The starting design is a 76-residue minibinder directed at a RES domain protein from Blastocatellia.

Target: MGADSTYLFYGVRYQVSDESEISQLGTGTHPLLKAAKKARLQTVWGNFDVDGGEYYLLYVGRQLAALGHEGVSDIEISDIDLARVQLDVRRKLSVAGFSLTPARFAQFEADV

Starting design: MITIKVVKSKEEAEAFLEEMEKEVDKYPDPVRRRWKKALKNIKKIIKSQPSGFPFFVFKVDDPSKDGRPNVSITIQ

This is the structural model for those sequences.
């Protein structure tokens, strides 16, 4: 039995549906994982957006919060701290050549 | 089927979540319990957001599919 979690993440999101690319995520060889590592950005990936269990998502950026099984921690992100993190992530994404517009994403993940 | 919902305030986002909680109440456990927990966590995240961000885009899967919640939000 895994624990359910909900993540708050700032960055860019990719949908990965090709079987060979999904394999590259699992082995850590995916070009986007390598680019994120070089840029000192965080990544989270998995089968988060299940429509028949076929789609994987890859987030590149910065995790802002995680709520566990009971959601026990309040999320306390000041406007100033949030702006600072978002500016840093935007700069790193731009320098690394990630062209998508960053956003905040809240994502549920079952059985982590 | 996946529902896409766009709202323009935290208040509207919270109202949509309440509607989802009512819909989920129609399902037996463990589907109901697991989904309500997911929605509770999403509500906490919404409440923590700065009030100056105008758009929340919800992507919500059908609770009847396999009992695993599938909820995501983009905040712009």
């Amino acid at each position: 039995m895994g624990a359910d979690s909900t993540y708050l993440f700032y960055g860019v999101r990719y949908q990965v549906s090709d079987e060979s690319e999904i394999s590259q995520l699992g082995t850590g060889t995916h070009p986007l994982l390598k680019a994120a590592k070089k840029a000192r950005l965080q990544t989270v990936w998995g089968n988060f957006d299940v429509d028949g269990g076929e789609y994987y998502l890859l987030y590149v950026g910065r995790q802002l919060a995680a709520l566990g099984h009971e959601g026990v921690s309040d999320i306390e992100i000041s406007d100033i701290d949030l702006a600072r993190v978002q500016l840093d992530v935007r700069r790193k994404l731009s320098v690394a050549g990630f062209s998508l517009t960053p956003a905040r994403f809240a994502q549920f993940e079952a059985d982590v | 089927m996946i529902t896409i919902k766009v709202v323009k305030s935290k208040e509207e986002a919270e109202a949509f979540l309440e509607e989802m909680e009512k819909e989920v109440d129609k399902y037996p456990d463990p589907v109901r319990r697991r989904w309500k927990k997911a929605l509770k966590n999403i509500k906490k995240i919404i409440k923590s957001q700065p009030s100056g961000f105008p758009f929340f885009v919800f992507k919500v899967d059908d609770p009847s599919k396999d009992g695993r919640p599938n909820v995501s939000i983009t905040i712009q």

The binder's third strand pairs with a target strand, with Val71, Ile73 and Ile75 making backbone hydrogen bonds to target Phe108, Ala106 and Arg104. Alongside it, the second helix lays Asn41 and Ile45 against target Thr6 and Leu67. Binder Arg34 and Arg68 form salt bridges with target Asp111. All structures here are predicted, and every binding outcome is scored from them rather than measured.

## Mutant 1

Ile42→Met is predicted to boost binding. Isoleucine at this second-helix position only grazes target Thr6 and Ala106, whereas methionine packs against both and reaches Gln107 and Phe108. Its longer, flexible side chain probably fills space that isoleucine leaves open. This mutant becomes the baseline.

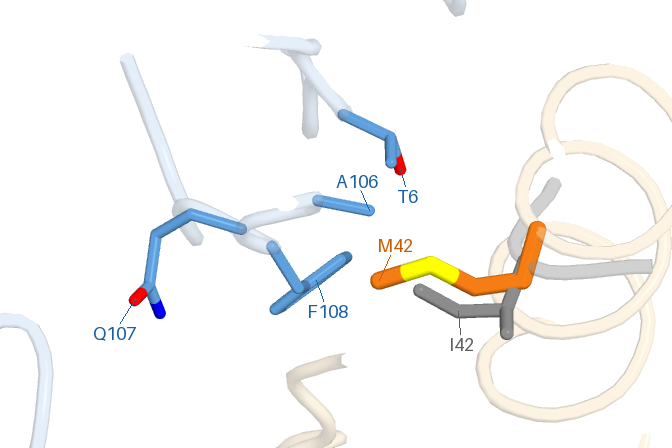
Ile42→Met beside target Thr6, Ala106, Gln107 and Phe108, with the old side chain gray, the new one orange and target residues blue. Only one of the repeated predictions is pictured each time, with dashes for its possible hydrogen bonds; the text counts only contacts that most of the models share.

## Mutant 2

With Lys44→Arg/Pro50→Leu/Asn70→Val, predicted affinity decreases sharply. In the baseline, Lys44 contacts target Leu67 and Asp74, loop residue Pro50 rests on Asp79 and Leu82, and Asn70 skims the target loop around Val50. The mutant cannot be placed reliably, so its contacts and the change responsible are unknown.

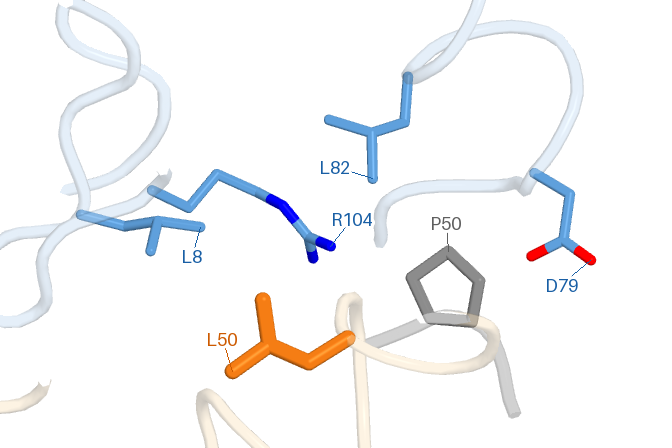
Pro50→Leu laid onto the earlier pose, near target Leu8, Asp79, Leu82 and Arg104.

## Mutant 3

Lys37→Arg/Asn41→His is expected to enhance affinity. Lys37 only brushes target Gly68, while arginine forms a salt bridge with target Asp4. Histidine keeps the packing of Asn41 on target Thr6 and Leu67, extends it to Ser5 and Val72, and hydrogen-bonds to Thr6 and the Gly68 backbone. Either helix change could account for the gain, and both join the baseline.

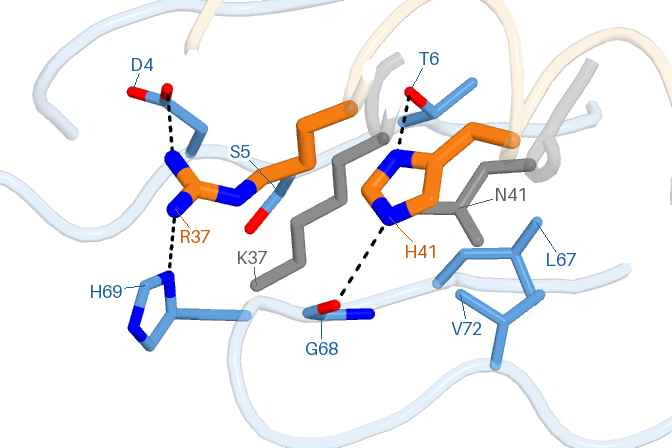
Lys37→Arg/Asn41→His among target Asp4, Ser5, Thr6, Leu67, Gly68 and Val72.

## Mutant 4

Lys47→Tyr/Ile73→Val is inferior by the score. Lys47 sits marginally against target Asp74, and tyrosine finds no stable partner. Valine retains the strand pairing and packing on target Ala106. Elsewhere, binder Arg68 loses its salt bridge and binder Asp61 approaches the like-charged target Asp51, but neither effect can be assigned to one change.

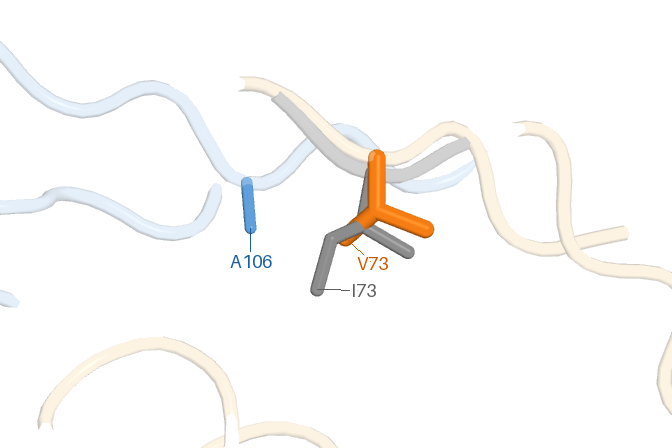
Ile73→Val next to target Ala106.

## Mutant 5

Val24→Ala/Phe55→Asp/Ile73→Val is predicted to be harmless, with no real gain, so the baseline stays. Binder positions 24 and 55 have no lasting target contact before or after, and Val73 again preserves the contacts with target Ala106. Valine thus appears tolerated, which makes Lys47→Tyr the likelier liability in mutant 4.

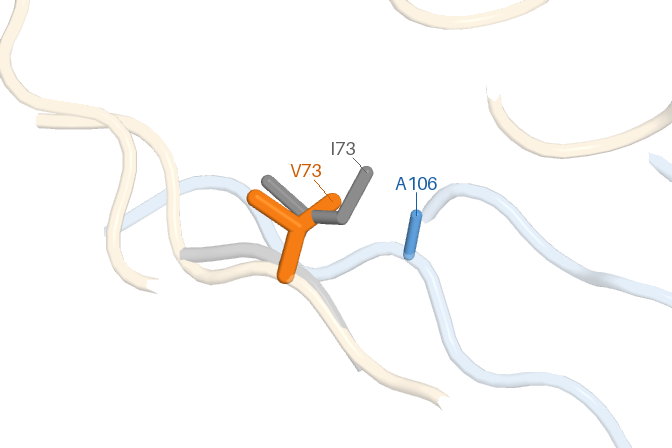
Ile73→Val with target Ala106.

## Mutant 6

Ile73→Gln is predicted to be severely harmful. Isoleucine packs on target Ala106 in the middle of the paired strand, and with glutamine no dependable pose emerges. Since valine is tolerated, the site probably needs a nonpolar side chain that favors strand structure. A polar amide would be costly to bury here.

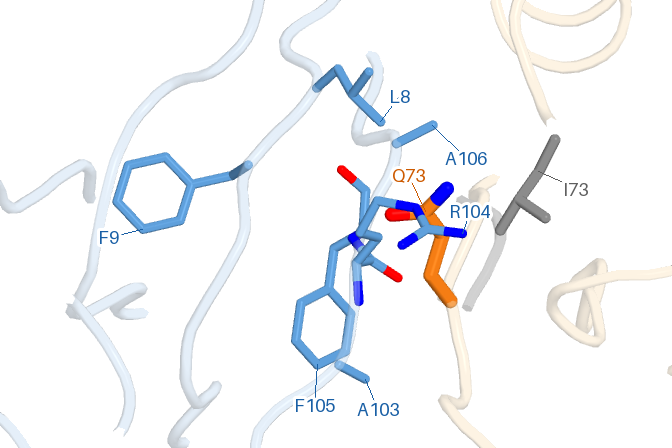
Ile73→Gln laid onto the earlier pose, near target Leu8, Phe105 and Ala106.

## Mutant 7

Predicted affinity decreases with Gln49→Phe/Ile73→Val. Binder Gln49, in the loop after the second helix, hydrogen-bonds to target Arg104. Phenylalanine trades that bond for packing on target Leu8, Ile77 and Arg104, while binder Pro50 and Arg68 lose contacts. Val73 behaves as before, suggesting that the added nonpolar contact does not repay the lost bond and neighboring disturbance.

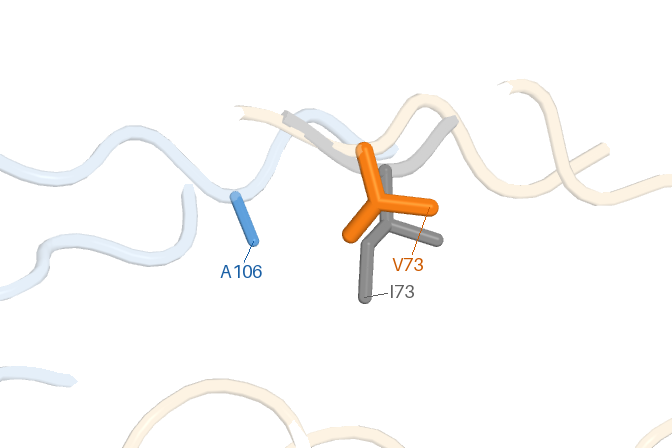
Ile73→Val against target Ala106.

## Mutant 8

Gln49→Ala/Ile75→Leu is expected to reduce affinity greatly. Both original residues engage target Arg104, Gln49 by a hydrogen bond and Ile75 by backbone pairing and packing. The mutant has no trustworthy pose. Alanine cannot make the side-chain bond and leucine favors strands less than isoleucine, so either may contribute.

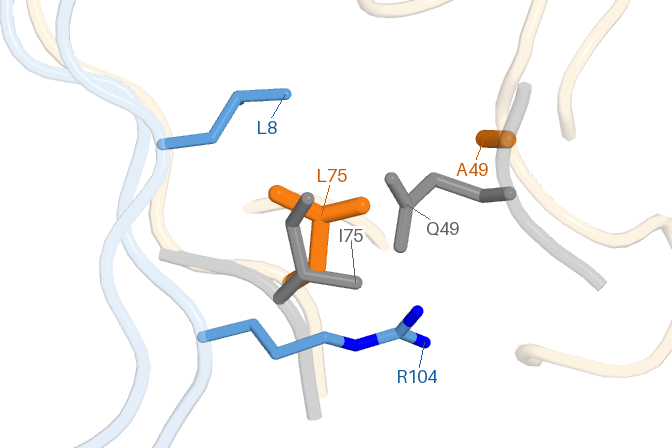
Gln49→Ala/Ile75→Leu near target Leu8 and Arg104.

## Mutant 9

Arg68→Gln is predicted to diminish binding. The neutral glutamine still packs on target Ala110 but gives up this loop position's salt bridge to Asp111, and binder Arg34 loses its own bridge to the same residue. Arginine's long, charged side chain seems better suited to this acidic patch.

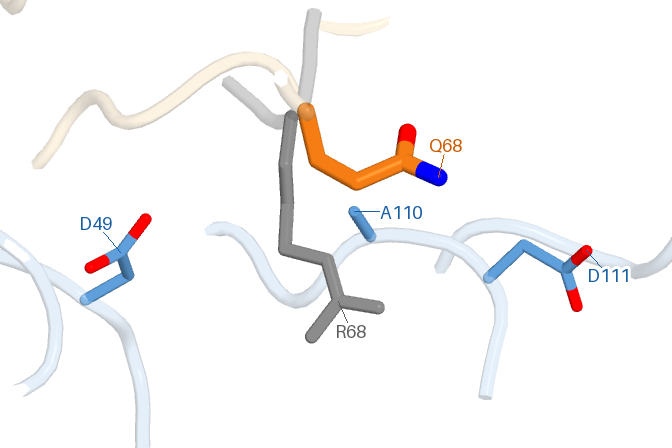
Arg68→Gln beside target Asp49, Ala110 and Asp111.

## Mutant 10

By the score, Val24→Ala/Ala38→Gly/Arg68→Lys is inferior to the baseline. Position 24 stays off the interface. Glycine gives up most of the packing of Ala38 on target Phe108 and may loosen the helix. Lysine keeps the charge and the contact with target Ala110, yet does not bridge to Asp111. Charge alone may therefore be insufficient, although the changes are not separated.

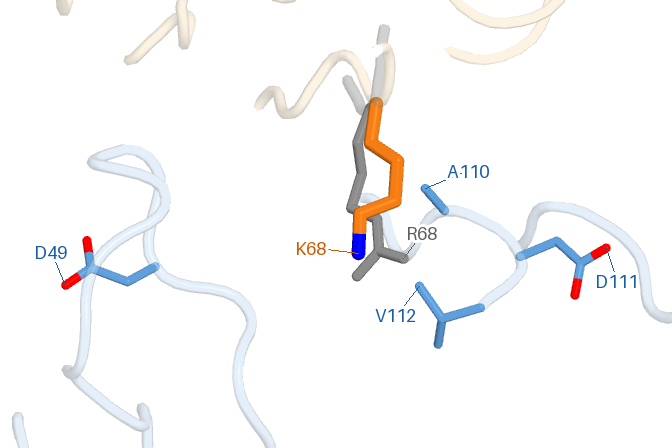
Arg68→Lys near target Asp49, Ala110, Asp111 and Val112.

## Mutant 11

Ala38→Arg/Lys59→Tyr is predicted to diminish binding drastically, leaving no credible pose. Replacing Lys59 on the second strand removes a positive charge near target Arg13, which should in principle be favorable. Ala38, however, lies directly against target Phe108, so crowding by arginine is a plausible but untested cause.

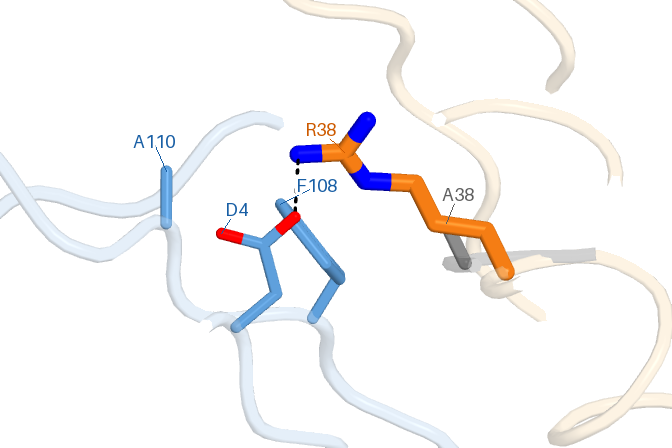
Ala38→Arg laid onto the earlier pose, near target Asp4, Phe108 and Ala110.

## Mutant 12

Phe55→Asp alone leaves predicted affinity essentially unchanged and is not kept. Neither side chain makes sustained contact with the target from this second-strand position. The salt bridge from binder Arg68 to target Asp111 also disappears, so its loss does not by itself explain the earlier declines.

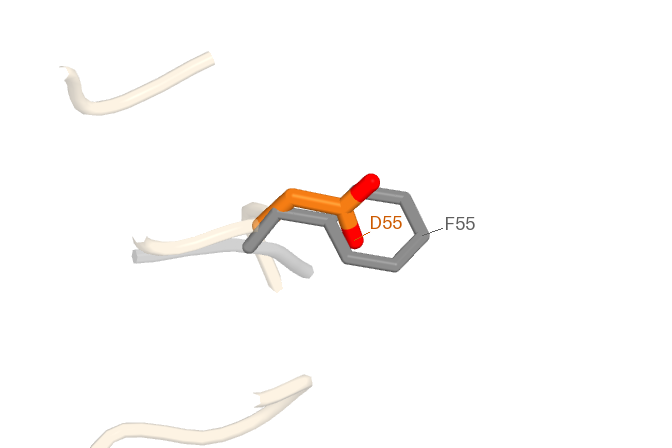
Phe55→Asp, with no target residue close enough to be drawn.

## Mutant 13

For Ala38→Val/Pro69→Glu, predicted affinity decreases steeply. Valine still packs on target Phe108, but glutamate abandons proline's contact with that ring and lies against target Val50. Binder Met42 and Arg68 also lose contacts. Replacing a rigid proline with an acid near acidic target residues may unsettle the loop, and the branched valine may also fit the helix poorly.

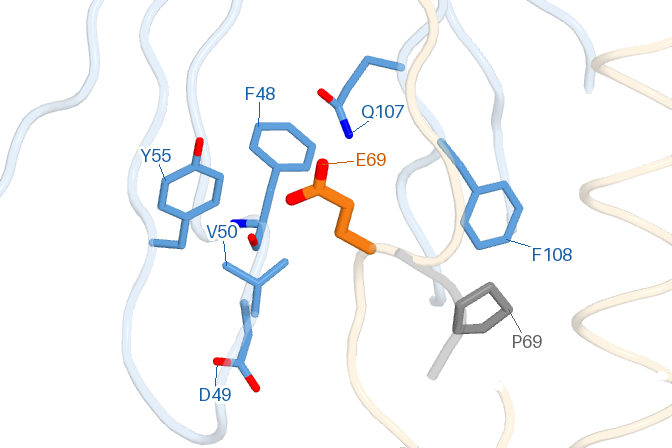
Pro69→Glu near target Asp49, Val50 and Phe108, with the old binder laid onto the new pose.

## Mutant 14

Asp66→Glu/Ile73→Val is expected to be neutral for affinity, and the baseline stands. Neither acid at loop position 66 holds a target contact, and valine once more reproduces isoleucine's interactions with target Ala106. Added packing elsewhere brings no evident benefit.

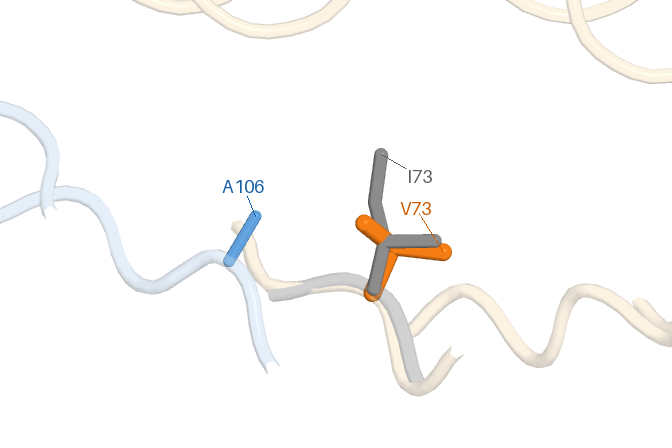
Ile73→Val alongside target Ala106.

## Mutant 15

Phe53→Leu/Lys65→Arg is about level with the baseline by the score and is set aside. Neither original loop residue engages the target consistently. Leucine just reaches target Arg104 and arginine finds no regular partner, consistent with both positions being peripheral in this pose.

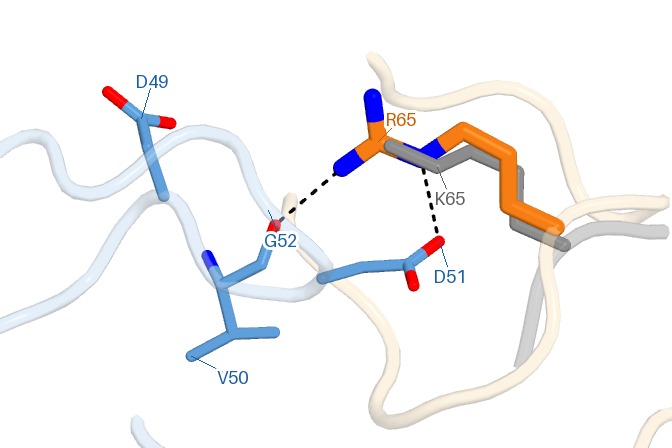
Lys65→Arg near target Asp49, Val50, Asp51 and Gly52.

## Mutant 16

Predicted affinity increases with Ser48→Phe/Asn70→Phe/Thr74→Val. At loop position 70, phenylalanine exchanges a hydrogen bond to the target Phe48 backbone for packing on target Phe48, Val50, Tyr55 and Leu57. Binder Phe48 only grazes target Ile75, on which serine packs, and Val74 keeps threonine's contact with target Phe105. Covering the hydrophobic patch is the likeliest source of the gain, though it is not isolated. All three changes enter the baseline.

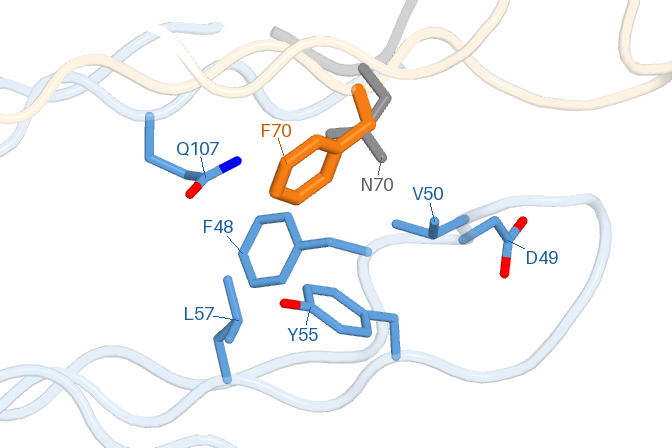
Asn70→Phe among target Phe48, Val50, Tyr55 and Leu57.

## Mutant 17

Phe70→Asp is predicted to be strongly harmful. Aspartate leaves the hydrophobic patch and lies against target Asp49, while binder Met1 and Ile2 lose their contacts nearby. Lost nonpolar burial and charge repulsion probably combine, supporting an important role for Phe70.

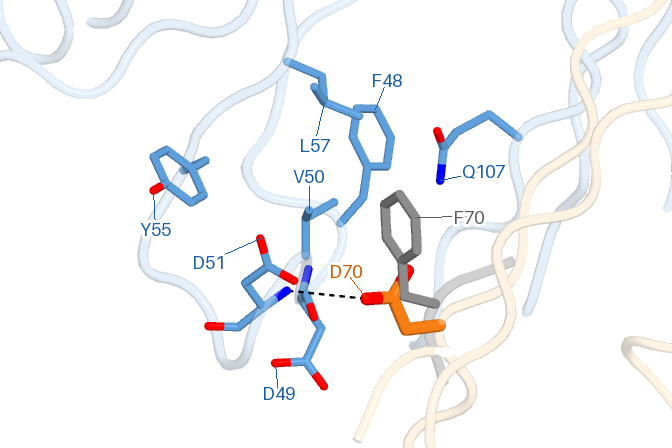
Phe70→Asp near target Phe48, Asp49, Val50, Tyr55 and Leu57.

## Final design

Mutant 16 is the best design overall, carrying Lys37→Arg/Asn41→His/Ile42→Met/Ser48→Phe/Asn70→Phe/Thr74→Val. It is far superior to the starting design by the score, and its interface is predicted with confidence.

Final design: MITIKVVKSKEEAEAFLEEMEKEVDKYPDPVRRRWKRALKHMKKIIKFQPSGFPFFVFKVDDPSKDGRPFVSIVIQ

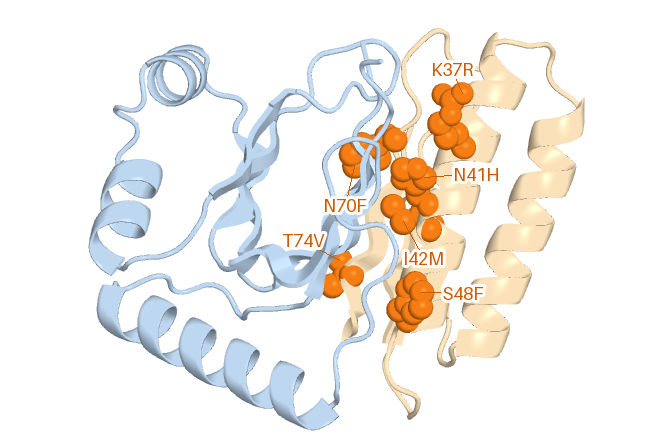
The final complex, with the target pale blue, the binder pale orange and side chains that differ from the start as orange spheres.

## What the predictions favor

The predictions favor a binder strand paired with target Arg104, Ala106 and Phe108 through positions 75, 73 and 71, with isoleucine or valine at 73. Just before that strand, a large hydrophobic residue such as Phe70 covers target Phe48, Val50, Tyr55 and Leu57.

On the helix, Met42 reaches toward target Gln107 and Phe108, and Ile45 covers Leu8 and Leu67. The Arg37 and His41 pair supplies a positive charge for target Asp4 and a hydrogen-bonding ring for Thr6. In the loops, Gln49 bonds to target Arg104, and arginine is preferred at 68, where it finally pairs with target Asp49.

The clearest changes to avoid are a polar residue at 73, an acid at 70 and glutamine at 68. Ala38 and Pro69 against target Phe108, along with Gln49 and Ile75, are also best retained, although the evidence comes only from combined changes. Changes at the non-contacting positions 24, 55 and 66 offer no predicted gain.